Side-chain replacements in a nanobody against a YlbF family regulator

The site on this YlbF family regulator from unclassified Spirochaetota posed a problem of mixed chemistry. Its helices present nonpolar side chains beside polar ones, so a binder had to cover a greasy surface without burying polar groups unpartnered. All structures and outcomes here came from computed comparisons of interfaces, and none was measured.

Target: MEKYEFIVEKARELARMIENNEITVRYRESVEKMKHDAVAQRLLAELVRIGGELNNISGTDAEMTTGKAELEMLKNEFDNNIIVKDHILAQKEYLDMIKMVQERIKNPEM

Starting nanobody: QVQLQESGGGLVQAGGSLRLSCAASGRTFSIYTMGWFRKAPGKEREFVAAILLNFDFTYYADSVKGRFAFSRDNAKNTVYLQMNSLKPEDTAVYYCVALSDFKFLTGKPEEYDYWGQGTQVTVSS

This is the structural model for those sequences.
């Protein structure tokens, strides 16, 4: 009983360190900003809708050309949104940290 | 690295309901988006719905909007697609999909990294 209780306690300690890390905090703040940014939410909804409709090959040539132009404009607006840009960066840093932790657990002698 | 398993398909009469399930296993911590595509015989794969897991933002194709709804169980790494007011045109093999990289969604099937095996949904007249 006591053997794995110590291992579990170390796992909790690691979880606290991850949760309190500046990378995690920044990532969580970026998620909250995305949730409350109406422009980012509309851009995501339109990108998925228009992109999904373009995947349907039954449209006319004119409709396809207009849809592609709209999609390119939305992609540019989405990529240049500061809330979106901050989130992309914060998520990448967070996922890189988590991946490194997982790799060390799998290969502790690295 | 990620395996997706669908369930909940079957035969139902028009106007009926089904709930599809998709359980994710493996390296699921990096999954950013989960979603559904469908393929009817003789047709291209069609985008149905997606959820951005971190935000609970859900998106639906116009053909299913108002009739289909996402939900999820974070404890089980499982998403659900509630399908109501089913029509014969909804008949297809439904595929669960997932995407691990954050990038803008375009609804194209080639952009999704992981695909389930599919579950048949048949809606009779």
């Amino acid at each position: 009983m006591e053997k794995y209780e110590f291992i579990v306690e170390k796992a909790r300690e690691l979880a606290r360190m991850i949760e309190n890390n500046e990378i995690t905090v920044r990532y969580r703040e970026s998620v909250e900003k995305m949730k409350h940014d109406a422009v980012a939410q509309r851009l995501l909804a339109e990108l998925v809708r228009i992109g999904g409709e373009l995947n349907n090959i039954s449209g006319t040539d004119a409709e396809m050309t207009t849809g592609k132009a709209e999609l390119e404009m939305l992609k540019n607006e989405f990529d240049n949104n500061i809330i979106v840009k901050d989130h992309i960066l914060a998520q990448k840093e967070y996922l890189d940290m988590i991946k490194m932790v997982q790799e060390r657990i799998k290969n502790p002698e690295m | 690295q990620v395996q997706l398993q669908e369930s909940g398909g079957g035969l139902v009469q028009a106007g009926g309901s089904l709930r599809l399930s998709c359980a994710a296993s493996g390296r699921t911590f990096s999954i950013y988006t989960m979603g559904w595509f469908r393929k009817a015989p003789g047709k291209e794969r069609e985008f149905v719905a997606a959820i951005l897991l971190n935000f609970d933002f859900t998106y639906y194709a116009d053909s299913v909007k108002g009739r289909f709804a996402f939900s999820r169980d974070n404890a089980k790494n499982t998403v659900y697609l509630q399908m109501n007011s089913l029509k014969p045109e909804d008949t297809a093999v439904y595929y669960c999909v997932a995407l691990s990289d954050f990038k803008f969604l375009t609804g194209k099937p080639e952009e999704y990294d992981y695909w389930g095996q599919g579950t048949q949904v048949t809606v009779s007249s």

Numbering is sequential along each chain, not by an antibody scheme. CDR1 carried binder positions 29 and 32, CDR2 positions 54 to 59, and CDR3 positions 100 to 108. Each candidate was built from and compared with the incumbent, the best design so far.

N54H with F102Y left the nanobody a weaker predicted binder. H54 lost the hydrogen bond to target Y27, while Y102 gave up target M34 and F78 and reached Q91. Binder T106 also lost its backbone bond to target G52. Either replacement could have been responsible.

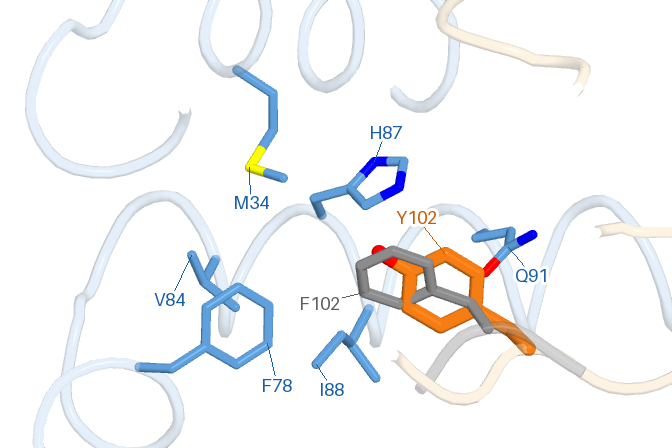
F102Y near target M34, F78, H87 and Q91, with the old side chain gray, the new one orange and target residues blue. The close-ups each come from a single predicted structure, whose polar contacts are dashed; the text counts only contacts that most of the models share.

On a first look, Y32R with F55Y seemed to hurt predicted binding badly. Y32 had hydrogen-bonded to target H87, and F55 had rested against target V31, M34, K35 and H87. No reliable pose emerged, so the new contacts were unknown.

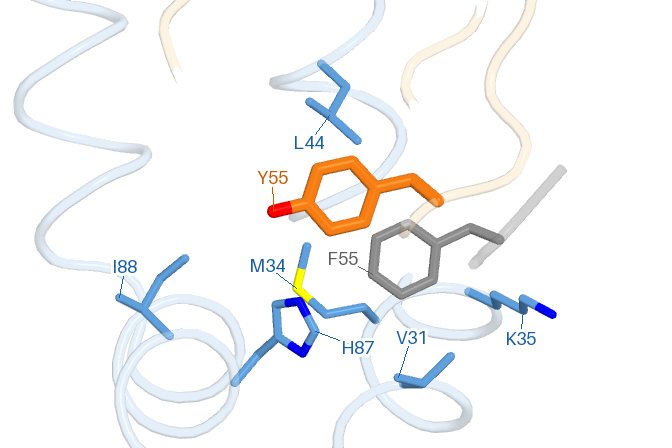
F55Y beside target V31, M34, K35 and H87.

F29I with Y59A had essentially no effect on predicted binding. I29 only grazed the target where F29 had covered L95, I98 and Q102. A59 kept target V48 but released L44 and A45. Neither ring appeared essential at this stage, and the incumbent stayed.

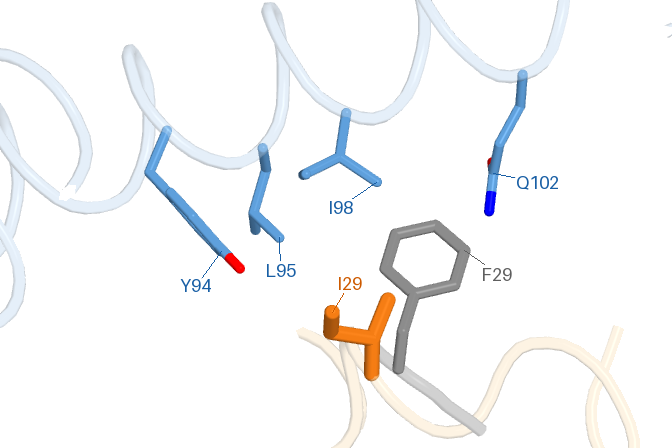
F29I near target L95, I98 and Q102.

The candidate with S30G, F57Y and F104L behaved as a compromised binder in the model. Position 30 remained marginal, Y57 lost its packing against target Q41 and L44, and L104 kept target K75 but lost L47. Reduced nonpolar coverage was a plausible cause.

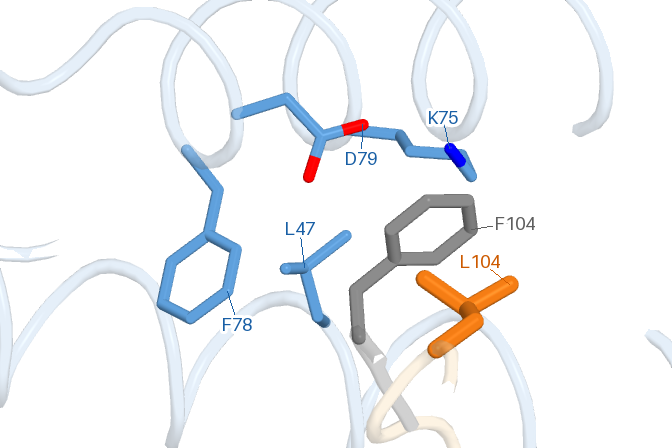
F104L near target L47, K75 and F78.

Predicted affinity following N54S, G107T and K108N turned out much lower. Serine may have been too short to reach target Y27 as N54 did, and the other two positions had only brushed the target around N55. Without a dependable pose, the effects could not be separated.

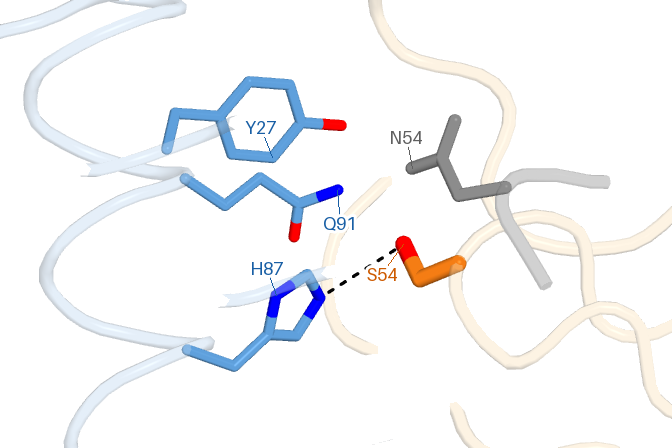
N54S near target Y27, H87 and Q91.

N54Y with G107A left a far weaker predicted binder, again with no settled pose. A bulky ring replaced the small amide bonded to target Y27, and a methyl group was added near target G52. Either might have disturbed the fit.

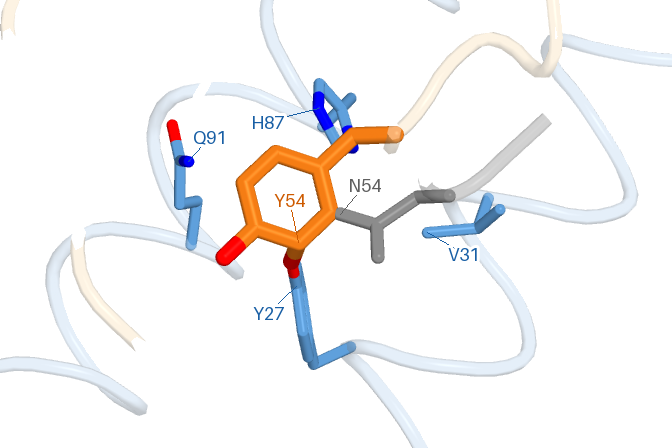
N54Y near target Y27, V31 and H87.

At first pass, F29S with N54H seemed to hurt predicted binding. It removed both the ring on target L95 and I98 and the amide bonded to target Y27, and its pose was uncertain. Every candidate lacking N54 had so far fallen behind, although none changed that residue alone.

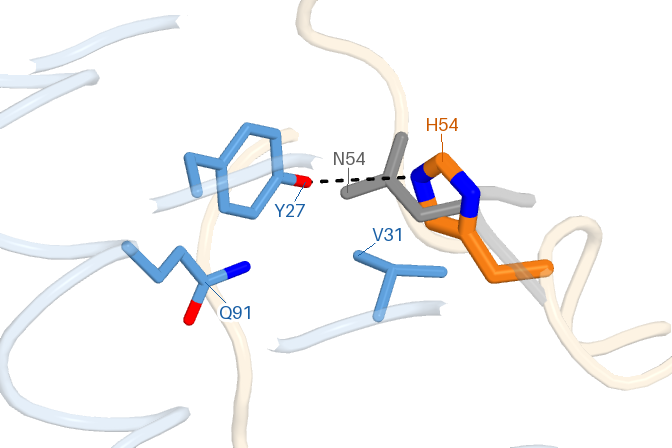
N54H near target Y27, V31 and Q91.

Y32H with F57I made little difference to predicted binding. H32 hydrogen-bonded to target Q91 in place of H87, while I57 kept target Q41 and L44 and added A45. These looked like even exchanges, and neither was retained.

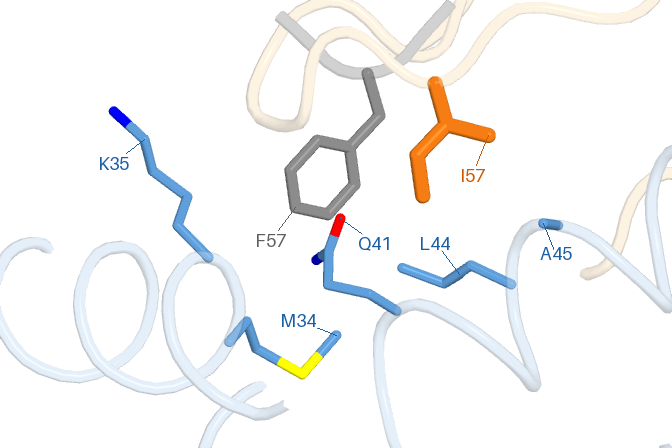
F57I beside target Q41, L44 and A45.

The candidate with F29W, Y59P and F102I behaved as the incumbent's predicted equal and was not adopted. W29 held target I98 and Q102, and P59 held only V48. I102 kept target F78 and I88 and reached L44, so an aliphatic side chain could apparently serve there.

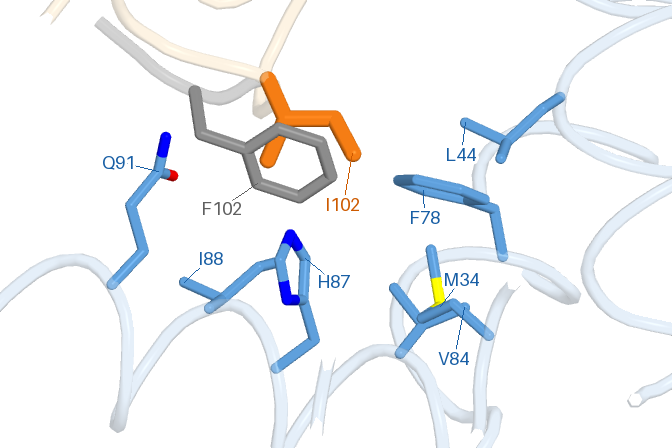
F102I among target M34, L44, F78 and I88.

Predicted affinity following F29L and F102N turned out about unchanged. L29 merely skimmed the former partners of F29, and N102 made only faint contact with target I88, Q91 and K92. The original rings evidently mattered less than their packing suggested, but they remained in the incumbent.

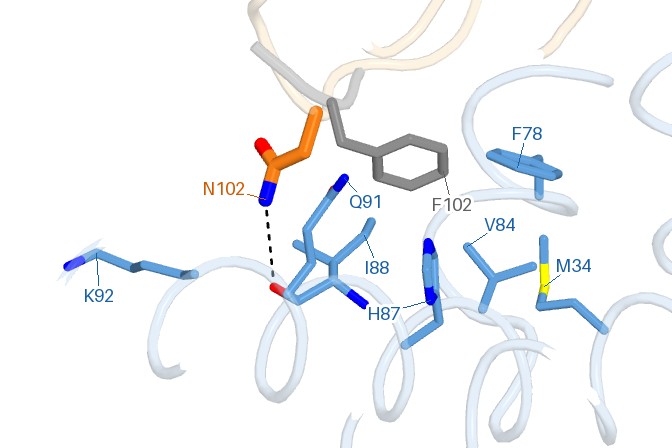
F102N near target I88, Q91 and K92.

T58I, T106V and G107Q left a stronger predicted binder, which became the incumbent. I58 had no steady target contact, V106 lost the backbone bond to target G52, and Q107 only grazed target V48 and G52. These contacts did not explain the gain. The pose shifted, however, adding hydrogen bonds from binder N54 to target H87 and from the binder F55 backbone to target Q41.

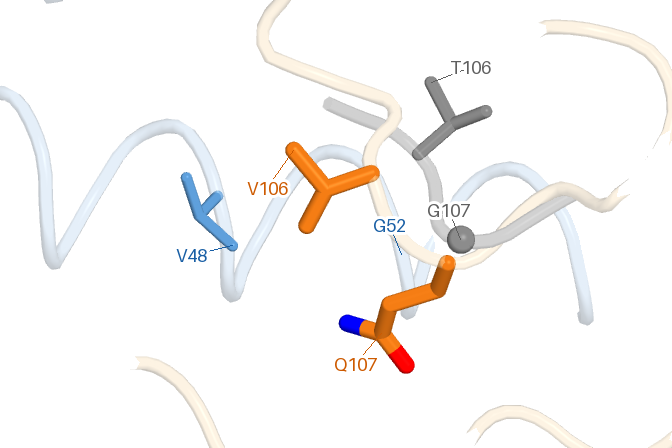
T106V and G107Q near target V48 and G52, with the old binder laid onto the new pose.

On initial assessment, N54L, F104N and L105F seemed to hurt predicted binding severely, and no pose was trustworthy. Leucine could not make the hydrogen bonds of N54 to target Y27 and H87. Asparagine probably suited the partners of F104 (target L44, L47, K75 and F78) poorly, and position 105 gained bulk beside target G51.

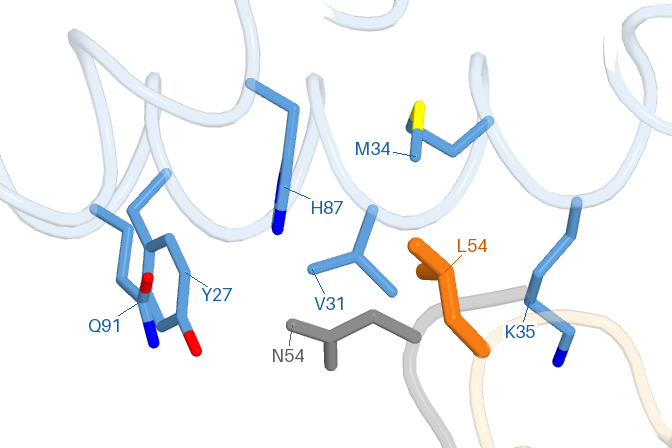
N54L near target Y27, V31 and H87.

F29L, F57P and F104Y greatly weakened predicted binding. L29 kept only target I98, and P57 gave up target L44, A45 and V48. Y104 lost target L44 but hydrogen-bonded to D79, and binder D56 gained a salt bridge to target K35. The new polar links apparently could not offset the lost packing.

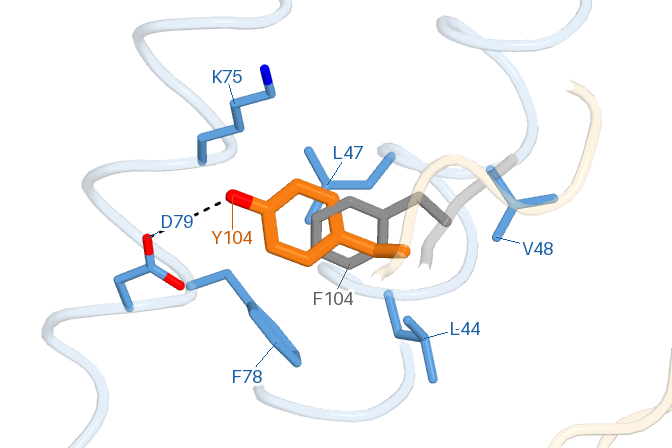
F104Y near target L47, K75, F78 and D79.

The candidate with F29Y and Q107V behaved as a severely compromised binder in the model, with no credible pose. F29 had lain on target L95, I98 and Q102, and Q107 had lightly touched target V48 and G52. Earlier tolerance at position 29 cast suspicion on valine at 107, without proving it responsible.

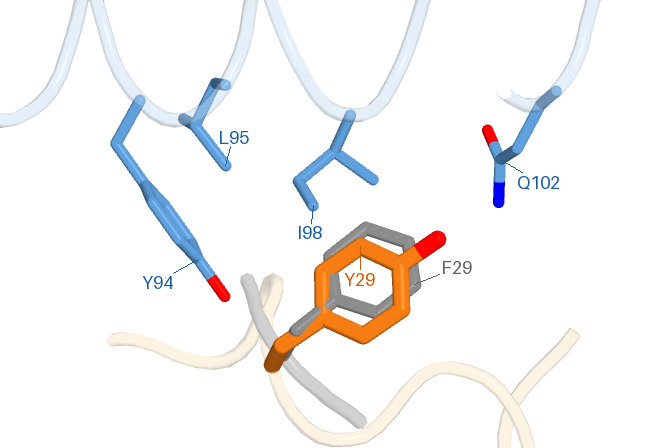
F29Y near target L95, I98 and Q102, with the variant laid onto the earlier design's pose.

Predicted affinity following F55Y and F57W turned out higher, and both were carried forward. In a shifted pose, Y55 covered target V31, M34, K35 and H87 and hydrogen-bonded to H87. The broad indole of W57 spanned target M34, A40, Q41 and L44, leaving A45 and V48. Binder Y59 gained a bond to the target Q41 backbone, while binder Y32 lost its bond to target H87. F55Y had fared badly alongside Y32R, so its value probably depended on context.

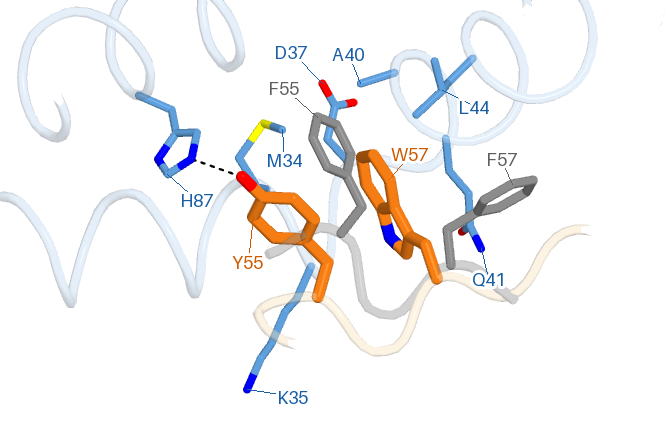
F55Y and F57W near target M34, A40, Q41, L44 and H87.

Y59G with F104Y left a much weaker predicted binder, whose pose could not be established. Glycine removed the side chain bonded to the target Q41 backbone and packed against L44 and A45. Tyrosine added a hydroxyl to a ring lying among target M34, L44, F78 and I88, where polarity may have been costly.

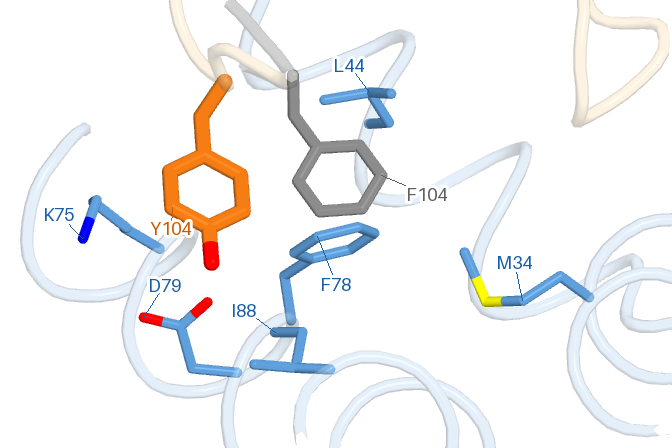
F104Y near target M34, L44, F78 and I88, with the variant laid onto the earlier design's pose.

At first sight, Y32Q, Y55K and Y59R seemed to hurt predicted binding greatly, and no reliable pose was found. Y32 had become peripheral, but Y55 and Y59 each supplied packing and a hydrogen bond. Flexible cations were probably poor substitutes, particularly near target K35.

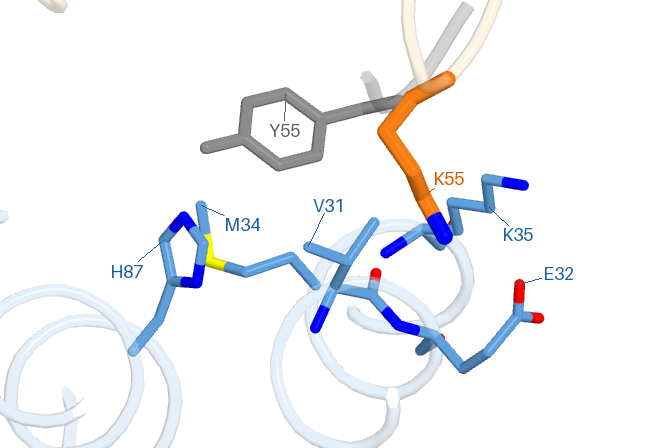
Y55K near target M34, K35 and H87, with the variant laid onto the earlier design's pose.

Y32L with W57H sharply weakened predicted binding. L32 packed against target Q91. The smaller, more polar H57 hydrogen-bonded to target Q41 and touched A45 but no longer covered M34, A40 or L44. The pose moved, and binder Y59 lost its bond to the target backbone. Uncovering this nonpolar patch was a likely cause.

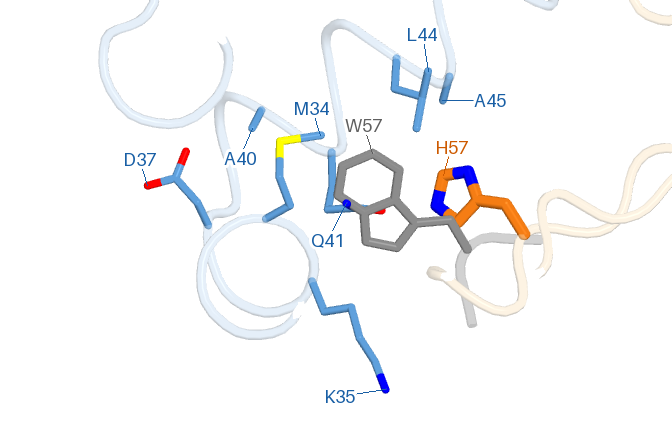
W57H near target M34, Q41, L44 and A45.

The candidate with S100T and K108Y behaved as an improved binder in the model and became the incumbent. Position 100 had no steady target contact before or after. Y108 settled against target G51, whereas K108 had lacked a steady partner. Glycine leaves a helix surface open to a flat ring, which may explain the gain, although T100 could have contributed indirectly.

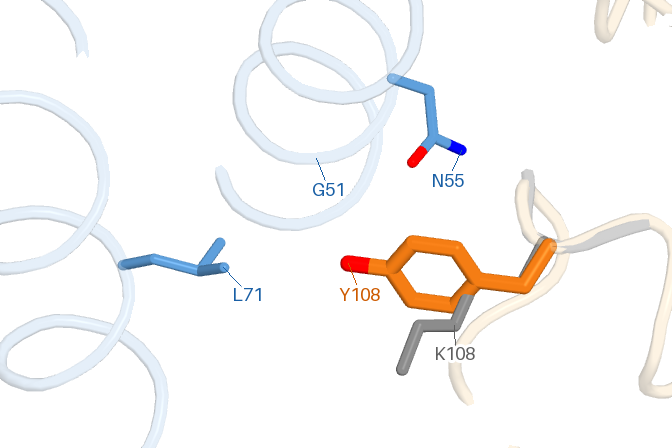
K108Y near target G51, N55 and L71.

This design was the best overall, with a confidently modelled interface and far better predicted binding than the start. It carried F55Y, F57W, T58I, S100T, T106V, G107Q and K108Y.

Final nanobody: QVQLQESGGGLVQAGGSLRLSCAASGRTFSIYTMGWFRKAPGKEREFVAAILLNYDWIYYADSVKGRFAFSRDNAKNTVYLQMNSLKPEDTAVYYCVALTDFKFLVQYPEEYDYWGQGTQVTVSS

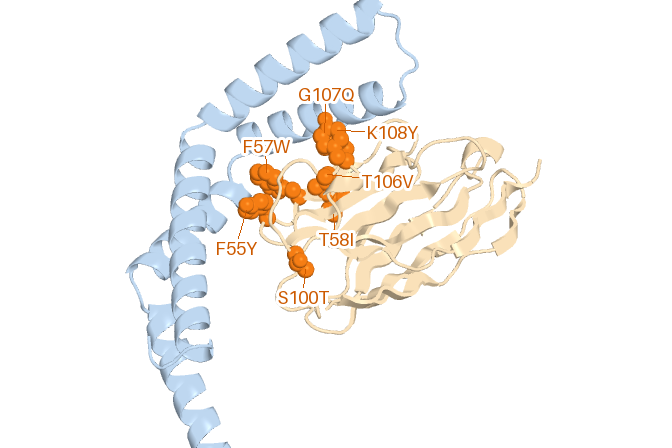
The final complex, with the target pale blue, the binder pale orange and side chains differing from the start as orange spheres.

Because replacements always came in groups, the preferences of this target remained inferences. The predictions favored an interface carried by CDR2 and CDR3. In CDR2, they favored a small amide at 54 bonded to target Y27, tyrosine at 55 packed against and bonded to target H87, and tryptophan at 57 over target M34 and L44. Tyrosine at 59, dispensable early, bonded to the target Q41 backbone in the later pose. In CDR3, they favored phenylalanine at 104 among target M34, L44, F78 and I88, and nonpolar residues at 105 and 106 on target L47 and V48. Glutamine at 107 bonded to the target L47 backbone, with tyrosine at 108 over target G51. Positions 29 and 102 were more permissive, at least in the starting pose. The predictions argued against replacing N54 or F104, placing cations at 55 and 59, and trading broad nonpolar coverage at 57 for an isolated polar contact.